# A nanobody against an AlpA family regulator

A tyrosine projects from a helix of the target, offering a ring to pack against and a hydroxyl to hydrogen-bond with. Around it lie small nonpolar residues, positively charged side chains and a loop with accessible backbone. The target is an AlpA family transcriptional regulator from Hyphomicrobiales, and the binder is a nanobody (VHH).

Target sequence: MPDQAHLLRLPVVLARTGLSRSQLYRLVAAGRFPRPVGLGGTAAKAWSSAAVSEWIRDQLQSAESARL

Starting nanobody: EVQLVESGGGLVQPGGSLRLSCAASGFTSSHYEMAWFRQAPGKEREFVAESESVDNIEYGASVVGRFTMSRDDSKNTVYLQMNSLRAEDTAVYYCAAWILDSSNRWNLYWGQGTLVTVSS

Predicted structure:
Amino acid sequence: MPDQAHLLRLPVVLARTGLSRSQLYRLVAAGRFPRPVGLGGTAAKAWSSAAVSEWIRDQLQSAESARL
Amino acid sequence: EVQLVESGGGLVQPGGSLRLSCAASGFTSSHYEMAWFRQAPGKEREFVAESESVDNIEYGASVVGRFTMSRDDSKNTVYLQMNSLRAEDTAVYYCAAWILDSSNRWNLYWGQGTLVTVSS
Repeated sequence: MPDQAHLLRLPVVLARTGLSRSQLYRLVAAGRFPRPVGLGGTAAKAWSSAAVSEWIRDQLQSAESARL
Repeated sequence: EVQLVESGGGLVQPGGSLRLSCAASGFTSSHYEMAWFRQAPGKEREFVAESESVDNIEYGASVVGRFTMSRDDSKNTVYLQMNSLRAEDTAVYYCAAWILDSSNRWNLYWGQGTLVTVSS
């Protein structure tokens, strides 16, 4: 079965996507990368693993389409 | 409407110091994080410093030991104390803020920037 969504902190997101912090921040501001969610009862922020994986898949699909 | 206003930029000689400020307004959330980035002409925007919490501040490798970030929560303002400035520190410095909204989502906002020029 596919993995279920879980929450990722910023260092893991950067490692998985290959983005720099500044690239990730600019993409979020442009609406082109998932926004993080709040961790209830704290000031921490995190990203859905499913949303990050979907973004990665979309980037790979776009690269495939661009070669046409 | 969320606004971030940077100030304190200017012209300074190498080895000098400047203190930048970023005042944030237009939000009611007590959950926010502030950061500094910079962009030199023709280069990509570079991470400078970020306060994830009052006790957790991270610095970019090129500025660690020379720059100090601090915050004043009573004024929703962050500061960047820049010491031992070098020509390569010349850039537009941008404030950024993550602000948690009522839907439990973090939104990112940028200021307009303040120019710092380090020149003999």

All structures and binding effects here are computed, and would need experiments to confirm them. Numbering is sequential along each chain, not by an antibody scheme.

In the starting model, binder F37, E50, W98, L108 and W110 surround that tyrosine, target Y25. Binder E50 and E58 form salt bridges with target R21, binder E33 with target K45, and binder D101 with target R35. The nanobody's CDR3 loop runs along target P36 to G38. Each variant is compared with its parent, the best design so far.

## CDR3 beside target Y25 and R35

Here is what H31V+E58Y+L108V does to this binder: it lowers predicted affinity. Binder V31 touches target A43 as histidine did, but Y58 loses the salt bridge to target R21, and the shorter V108 leaves target Y25 for V28 and A29. Either loss could explain the decline, and the starting design remains the parent.

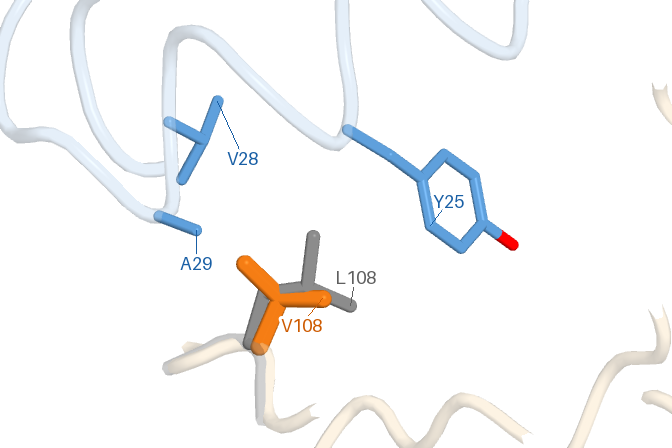
L108V near target Y25, V28 and A29, with the old side chain gray, the new one orange and target residues blue. Here and below, any dashes link polar atoms that lie close in one sampled model; the text goes by what most predictions agree on, which may be fewer bonds.

The N107Q+L108F variant, set against the parent, is predicted to be a stronger binder. Binder Q107 rests against target R35 instead of hydrogen-bonding to it, F108 stays on target Y25, and binder W110 gains contact with target R26. Packing between aromatic rings may help, though neither edit is tested alone. Both are carried forward.

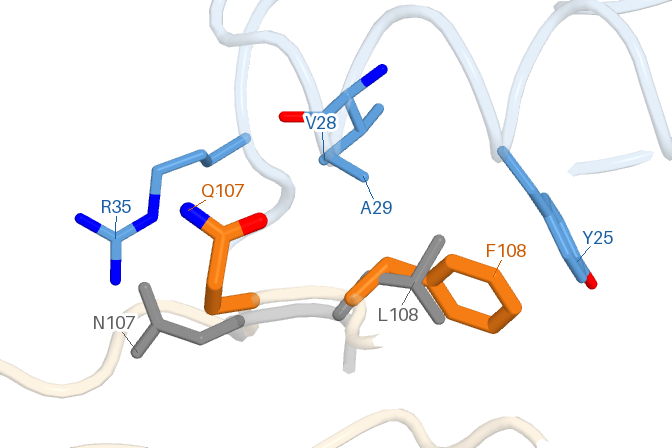
N107Q+L108F beside target Y25, V28, A29 and R35.

The predicted effect of E33N+R105Y on target engagement is a large reduction. Binder Y105 keeps the arginine's contacts with target R35 and V37. In CDR1, neutral N33 trades the salt bridge with target K45 for a hydrogen bond to the backbone of A43. The nanobody shifts position, perhaps because the charge pair helps locate it.

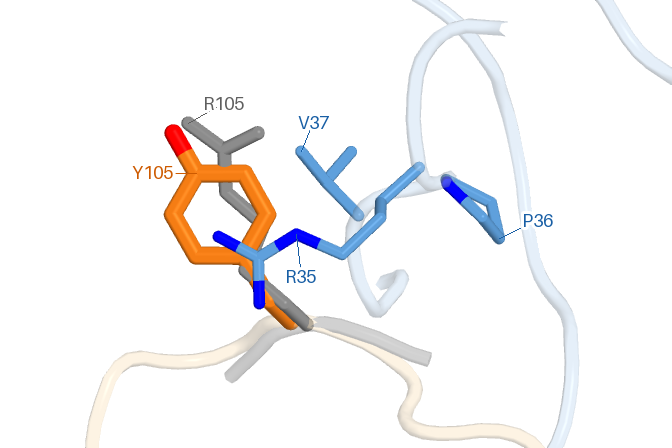
R105Y beside target R35, P36 and V37.

## The aromatic center and its rim

W98R+F108I sharply lowers this binder's predicted affinity. In the parent, binder W98 lies against target Y25, V28, P36, K45 and W47, spanning helix and loop, while F108 flanks target Y25. The variant has no reliable modelled placement. A positive charge in place of the broad indole probably suits this largely nonpolar patch poorly.

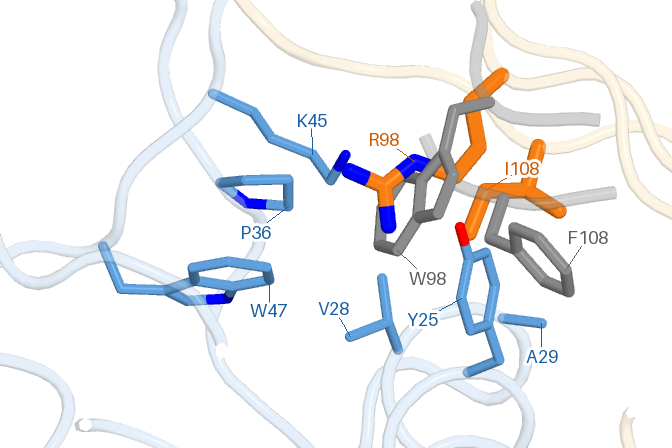
W98R+F108I among target Y25, V28, P36, K45 and W47.

Set against the parent, E33D+E50G+W98Y is predicted to be a far weaker binder. It shortens the acid paired with target K45, removes the CDR2 side chain that meets target R21 and Y25, and shrinks the central ring. The model settles on no dependable arrangement, and the edits' effects cannot be separated.

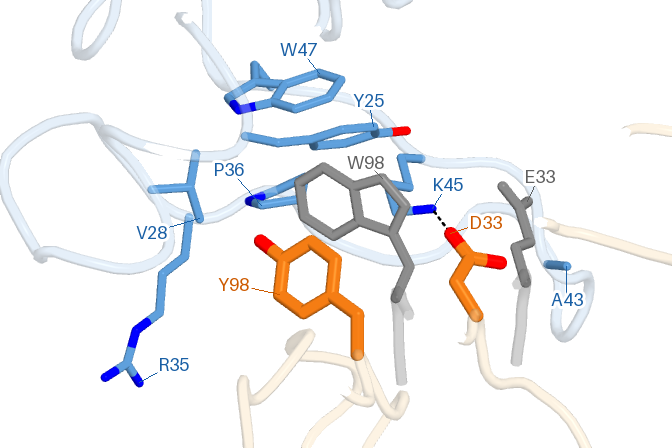
E33D+W98Y near target Y25, P36, K45 and W47.

With Q107D+F108Q, computed engagement falls far below the parent's. Binder D107 gains a salt bridge to target R35, while Q108 touches target Y25 and A29 and hydrogen-bonds to the backbone of Y25. Binder W98, however, loses target W47. A polar amide at 108 may cover the helix too poorly for the new bonds to compensate.

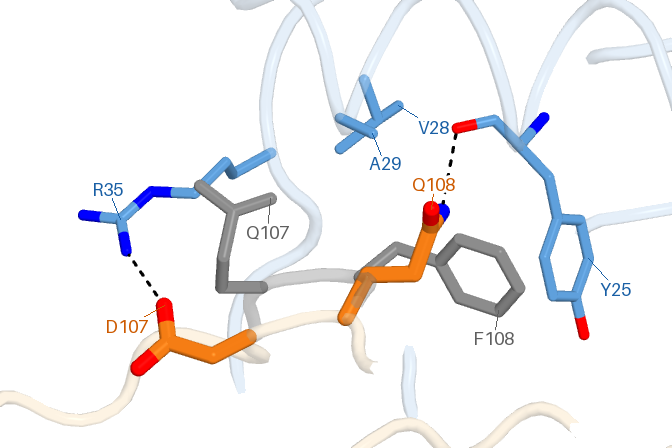
Q107D+F108Q beside target Y25, V28, A29 and R35.

## The target loop and the flanking charges

Here is what W98E+W106Q does: it greatly lowers predicted affinity. The parent's W106 pairs backbone to backbone with target P36 and lies against P36, V37, A43 and K45. Making both tryptophans smaller and polar plausibly strips away much of the buried surface, though the variant's placement is too uncertain to show this.

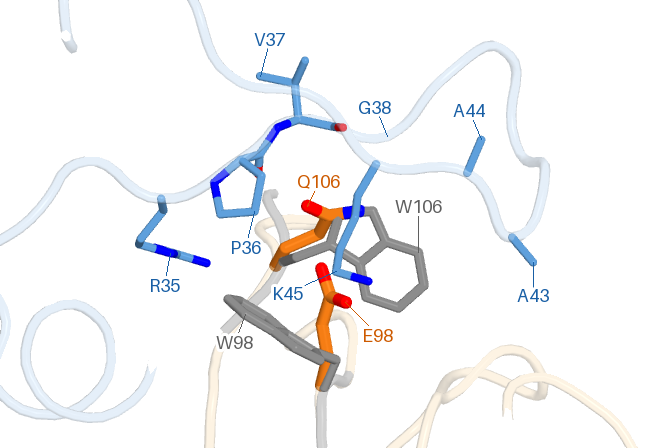
W98E+W106Q laid onto the parent's pose, with target R35 to G38 and A43 to K45.

The E58P+L100I+N104G variant is expected to bind far more weakly than the parent. Proline removes an acid facing target R21. In the parent, binder L100 only grazes target G38, whereas N104 both touches it and hydrogen-bonds to its backbone. No trustworthy pose emerges, and proline and glycine might also alter the binder's own backbone.

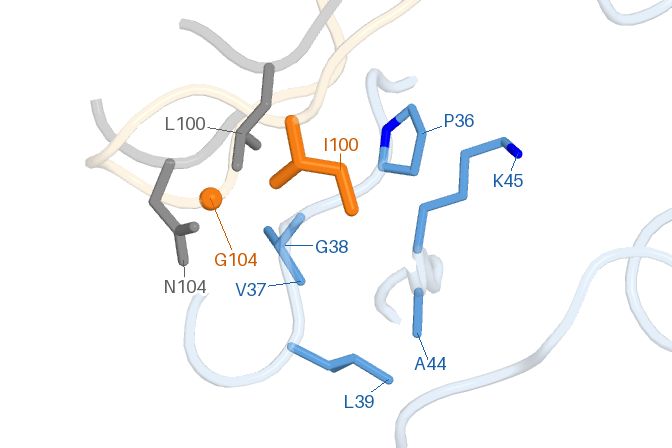
L100I+N104G overlaid on the parent's pose, near target P36, V37, G38 and L39.

The effect of E50Q+W98L+L100A on modelled engagement is a steep drop. Binder Q50 lacks the charge to pair with target R21, and L98 offers less surface than tryptophan between target Y25 and W47. These seem likelier causes than trimming the peripheral binder L100, but the new contacts are unresolved.

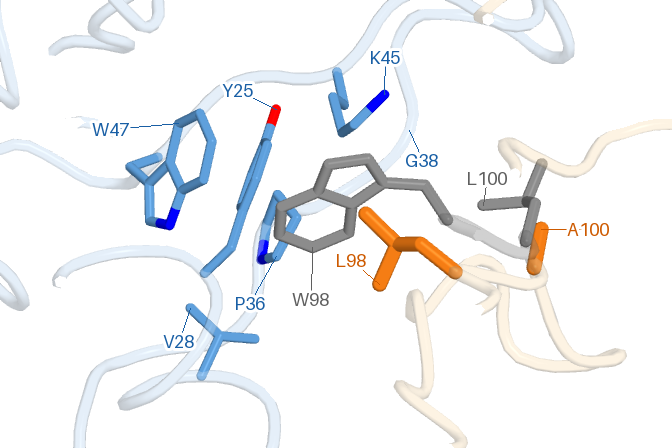
W98L+L100A among target Y25, V28, P36, G38 and W47.

E33Y+E50I+D101Q lowers predicted affinity by a wide margin. The replaced acids pair with target K45, R21 and R35, respectively, and none of the new residues is charged. The model cannot place this variant with confidence, consistent with a site that depends on complementary charge.

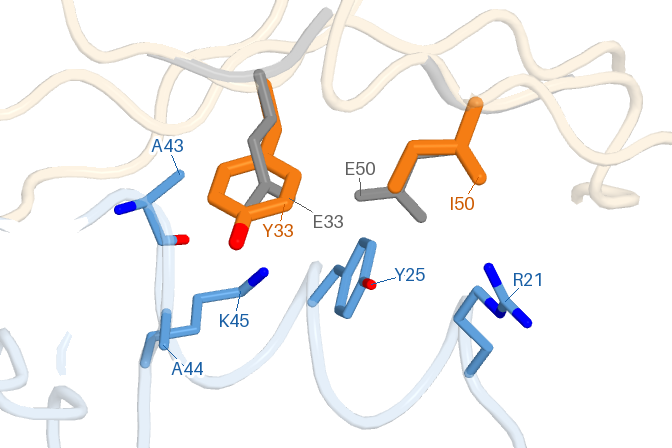
E33Y+E50I laid onto the parent's pose, near target R21, Y25 and K45.

Compared with the parent, N104L+W106M+F108M is a much weaker binder in the predictions. Binder L104 and M106 keep their backbone pairing with target G38 and P36, but L104 loses asparagine's other contacts with G38, and M106 no longer reaches target V37 or K45. Binder M108 touches target Y25 and A29. Backbone pairing appears insufficient without side chains that fit the loop.

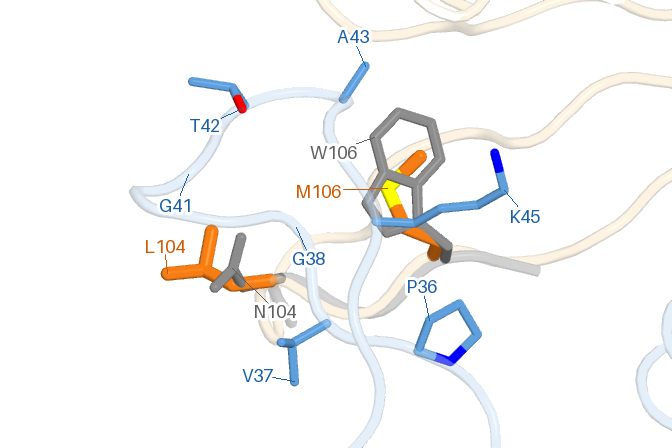
N104L+W106M along target P36, V37, G38, A43 and K45.

Predicted engagement is greatly reduced by E33R+L100F+N104D. Arginine puts a positive charge where the parent's E33 pairs with target K45, and the other edits add bulk and charge near target G38. Repulsion is a reasonable suspect, although there is no reliable pose to confirm it.

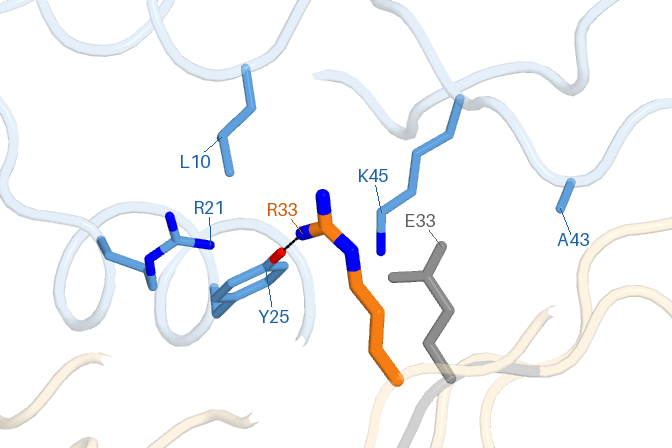
E33R near target R21, Y25, A43 and K45.

Here is what E33F+E50D+N104L does: it cuts computed affinity sharply. The binder loses its acid for target K45, has a shorter reach toward target R21 and Y25, and gives up the amide beside target G38. Any of these could matter, and the bound arrangement is uncertain.

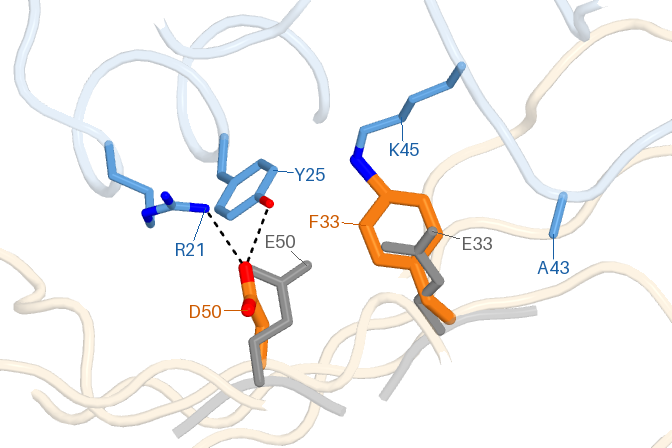
E33F+E50D beside target R21, Y25, A43 and K45.

## The helix face and the salt bridges

The H31D+Q107D+F108M variant, set against the parent, is predicted to bind more strongly. Binder D107 forms a salt bridge with target R35, and flexible M108 spreads over target Y25, V28 and A29. Binder D31 gives up histidine's contacts with target G41 and T42 and only brushes A43, so its contacts suggest no gain. D107 and M108 each appear earlier in losing variants, so neither guarantees improvement. Their charge pairing and nonpolar coverage may pay off when the surrounding packing is intact. All three edits pass into the new parent.

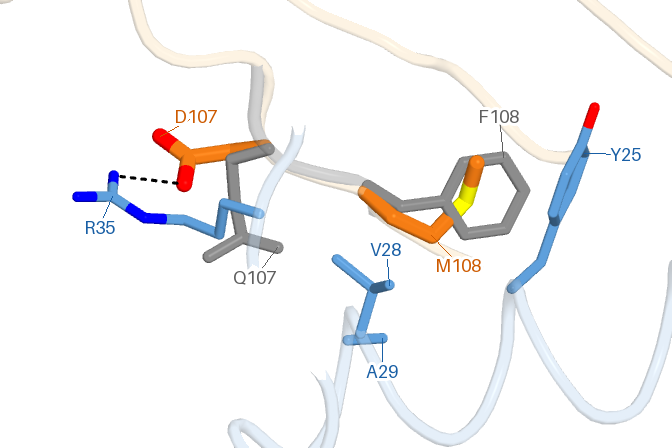
Q107D+F108M beside target Y25, V28, A29 and R35.

The effect of E58D+D107N is to reduce predicted engagement relative to this parent. The shorter binder D58 still pairs with target R21, while N107 replaces the salt bridge to target R35 with a hydrogen bond. This suggests that charge at 107 helps, though altered geometry at 58 may contribute.

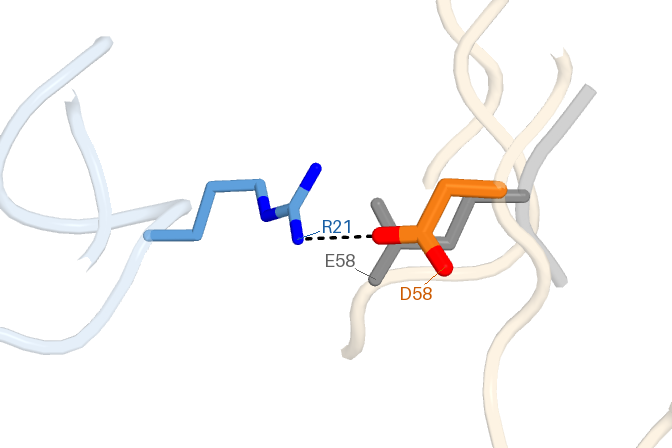
E58D beside target R21.

D31L+E33D+M108Q greatly lowers the binder's expected affinity. Binder L31 gains packing against target G41 to A43, and D33 keeps the salt bridge to target K45. Binder Q108 retains target Y25 but loses V28 and A29. Poorer coverage of the helix and the shortened acid are both candidate causes.

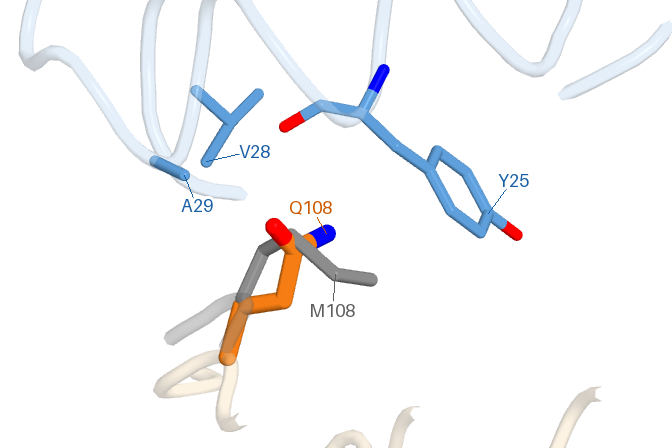
M108Q beside target Y25, V28 and A29.

Against the parent, E33D+D107W is modelled as a far weaker binder. Binder D33 again reaches target K45. Binder W107 leans on target R35 with no charge to offer, and binder D101 also loses its salt bridge there. Leaving that arginine unpaired may be costly, but a penalty from E33D cannot be excluded.

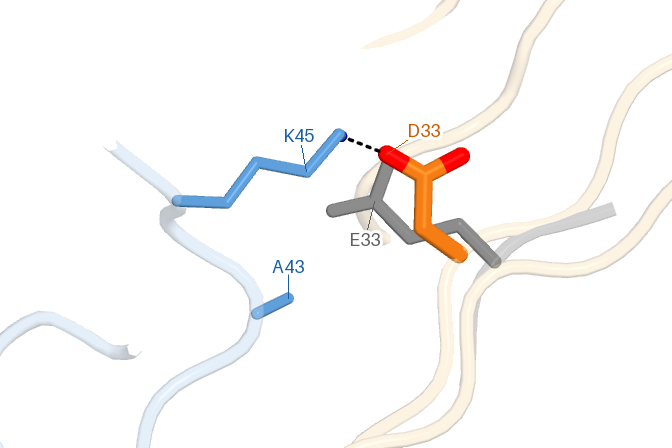
E33D near target A43 and K45.

## CDR3 along the target loop

With E33D+R105Y+M108Q, predicted engagement drops far below the parent's. The parent's R105 lies against target R35 and V37, and tyrosine would remove the like-charge pairing with R35. Any such relief seems outweighed, perhaps by the shorter acid facing target K45 or the polar residue facing the helix. The variant's own contacts cannot be assigned reliably.

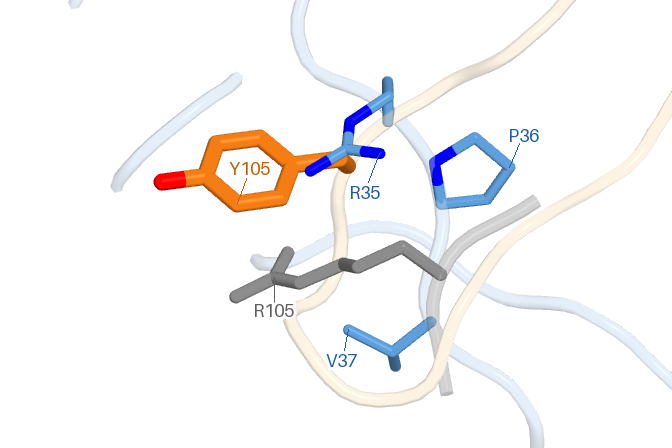
R105Y overlaid on the parent's pose, beside target R35, P36 and V37.

Here is what E50Q+E58Y+W106E does: it lowers predicted affinity steeply. The acids serving target R21 disappear, and a carboxylate replaces the indole lying on target P36, V37 and K45. No convincing pose is found, plausibly because charge pairing and packing suffer together.

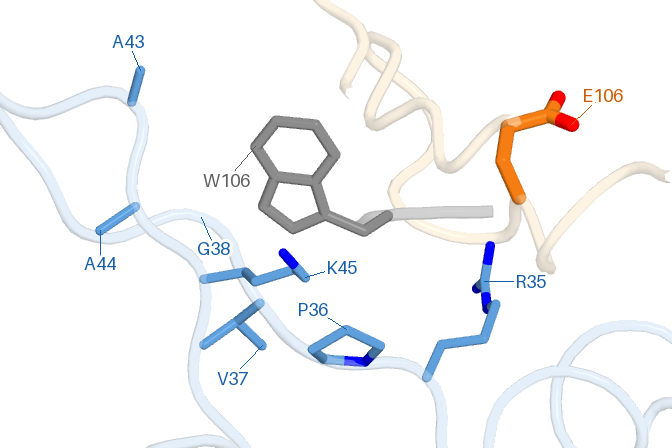
W106E laid onto the parent's pose, near target P36, V37 and K45.

## What this target wants from a binder

The best design overall differs from the start by H31D+N107D+L108M. It is predicted to bind far better than the starting nanobody, and its interface is modelled with confidence.

Final nanobody: EVQLVESGGGLVQPGGSLRLSCAASGFTSSDYEMAWFRQAPGKEREFVAESESVDNIEYGASVVGRFTMSRDDSKNTVYLQMNSLRAEDTAVYYCAAWILDSSNRWDMYWGQGTLVTVSS

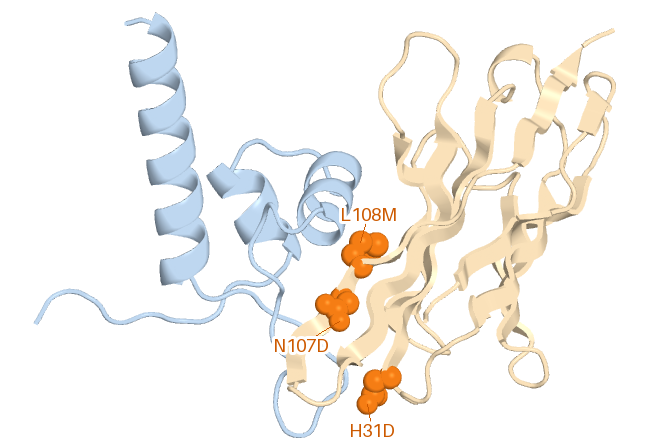
The whole final complex, with the target pale blue, the binder pale orange and side chains that differ from the start as orange spheres.

The predictions favor a nonpolar center bordered by acids, although every variant combines edits, so preferences at single positions remain inferences. At the center, they favor tryptophan at binder 98 to span target Y25, P36 and W47, and tryptophan at 106 to cover the target loop. Binder 108 suits a large nonpolar side chain, with methionine reaching target Y25, V28 and A29. Binder N104 supplies an amide beside target G38. The nanobody's framework residues F37, R45, F47 and W110 also meet the helix, but are never varied.

At the border, the favored pattern is glutamate at binder 33 for target K45, glutamates at binder 50 and 58 for target R21, and aspartates at binder 101 and 107 for target R35. The predictions disfavor variants that neutralize, reverse or shorten these acids, replace W98, N104 or W106 in CDR3, or put glutamine at binder 108.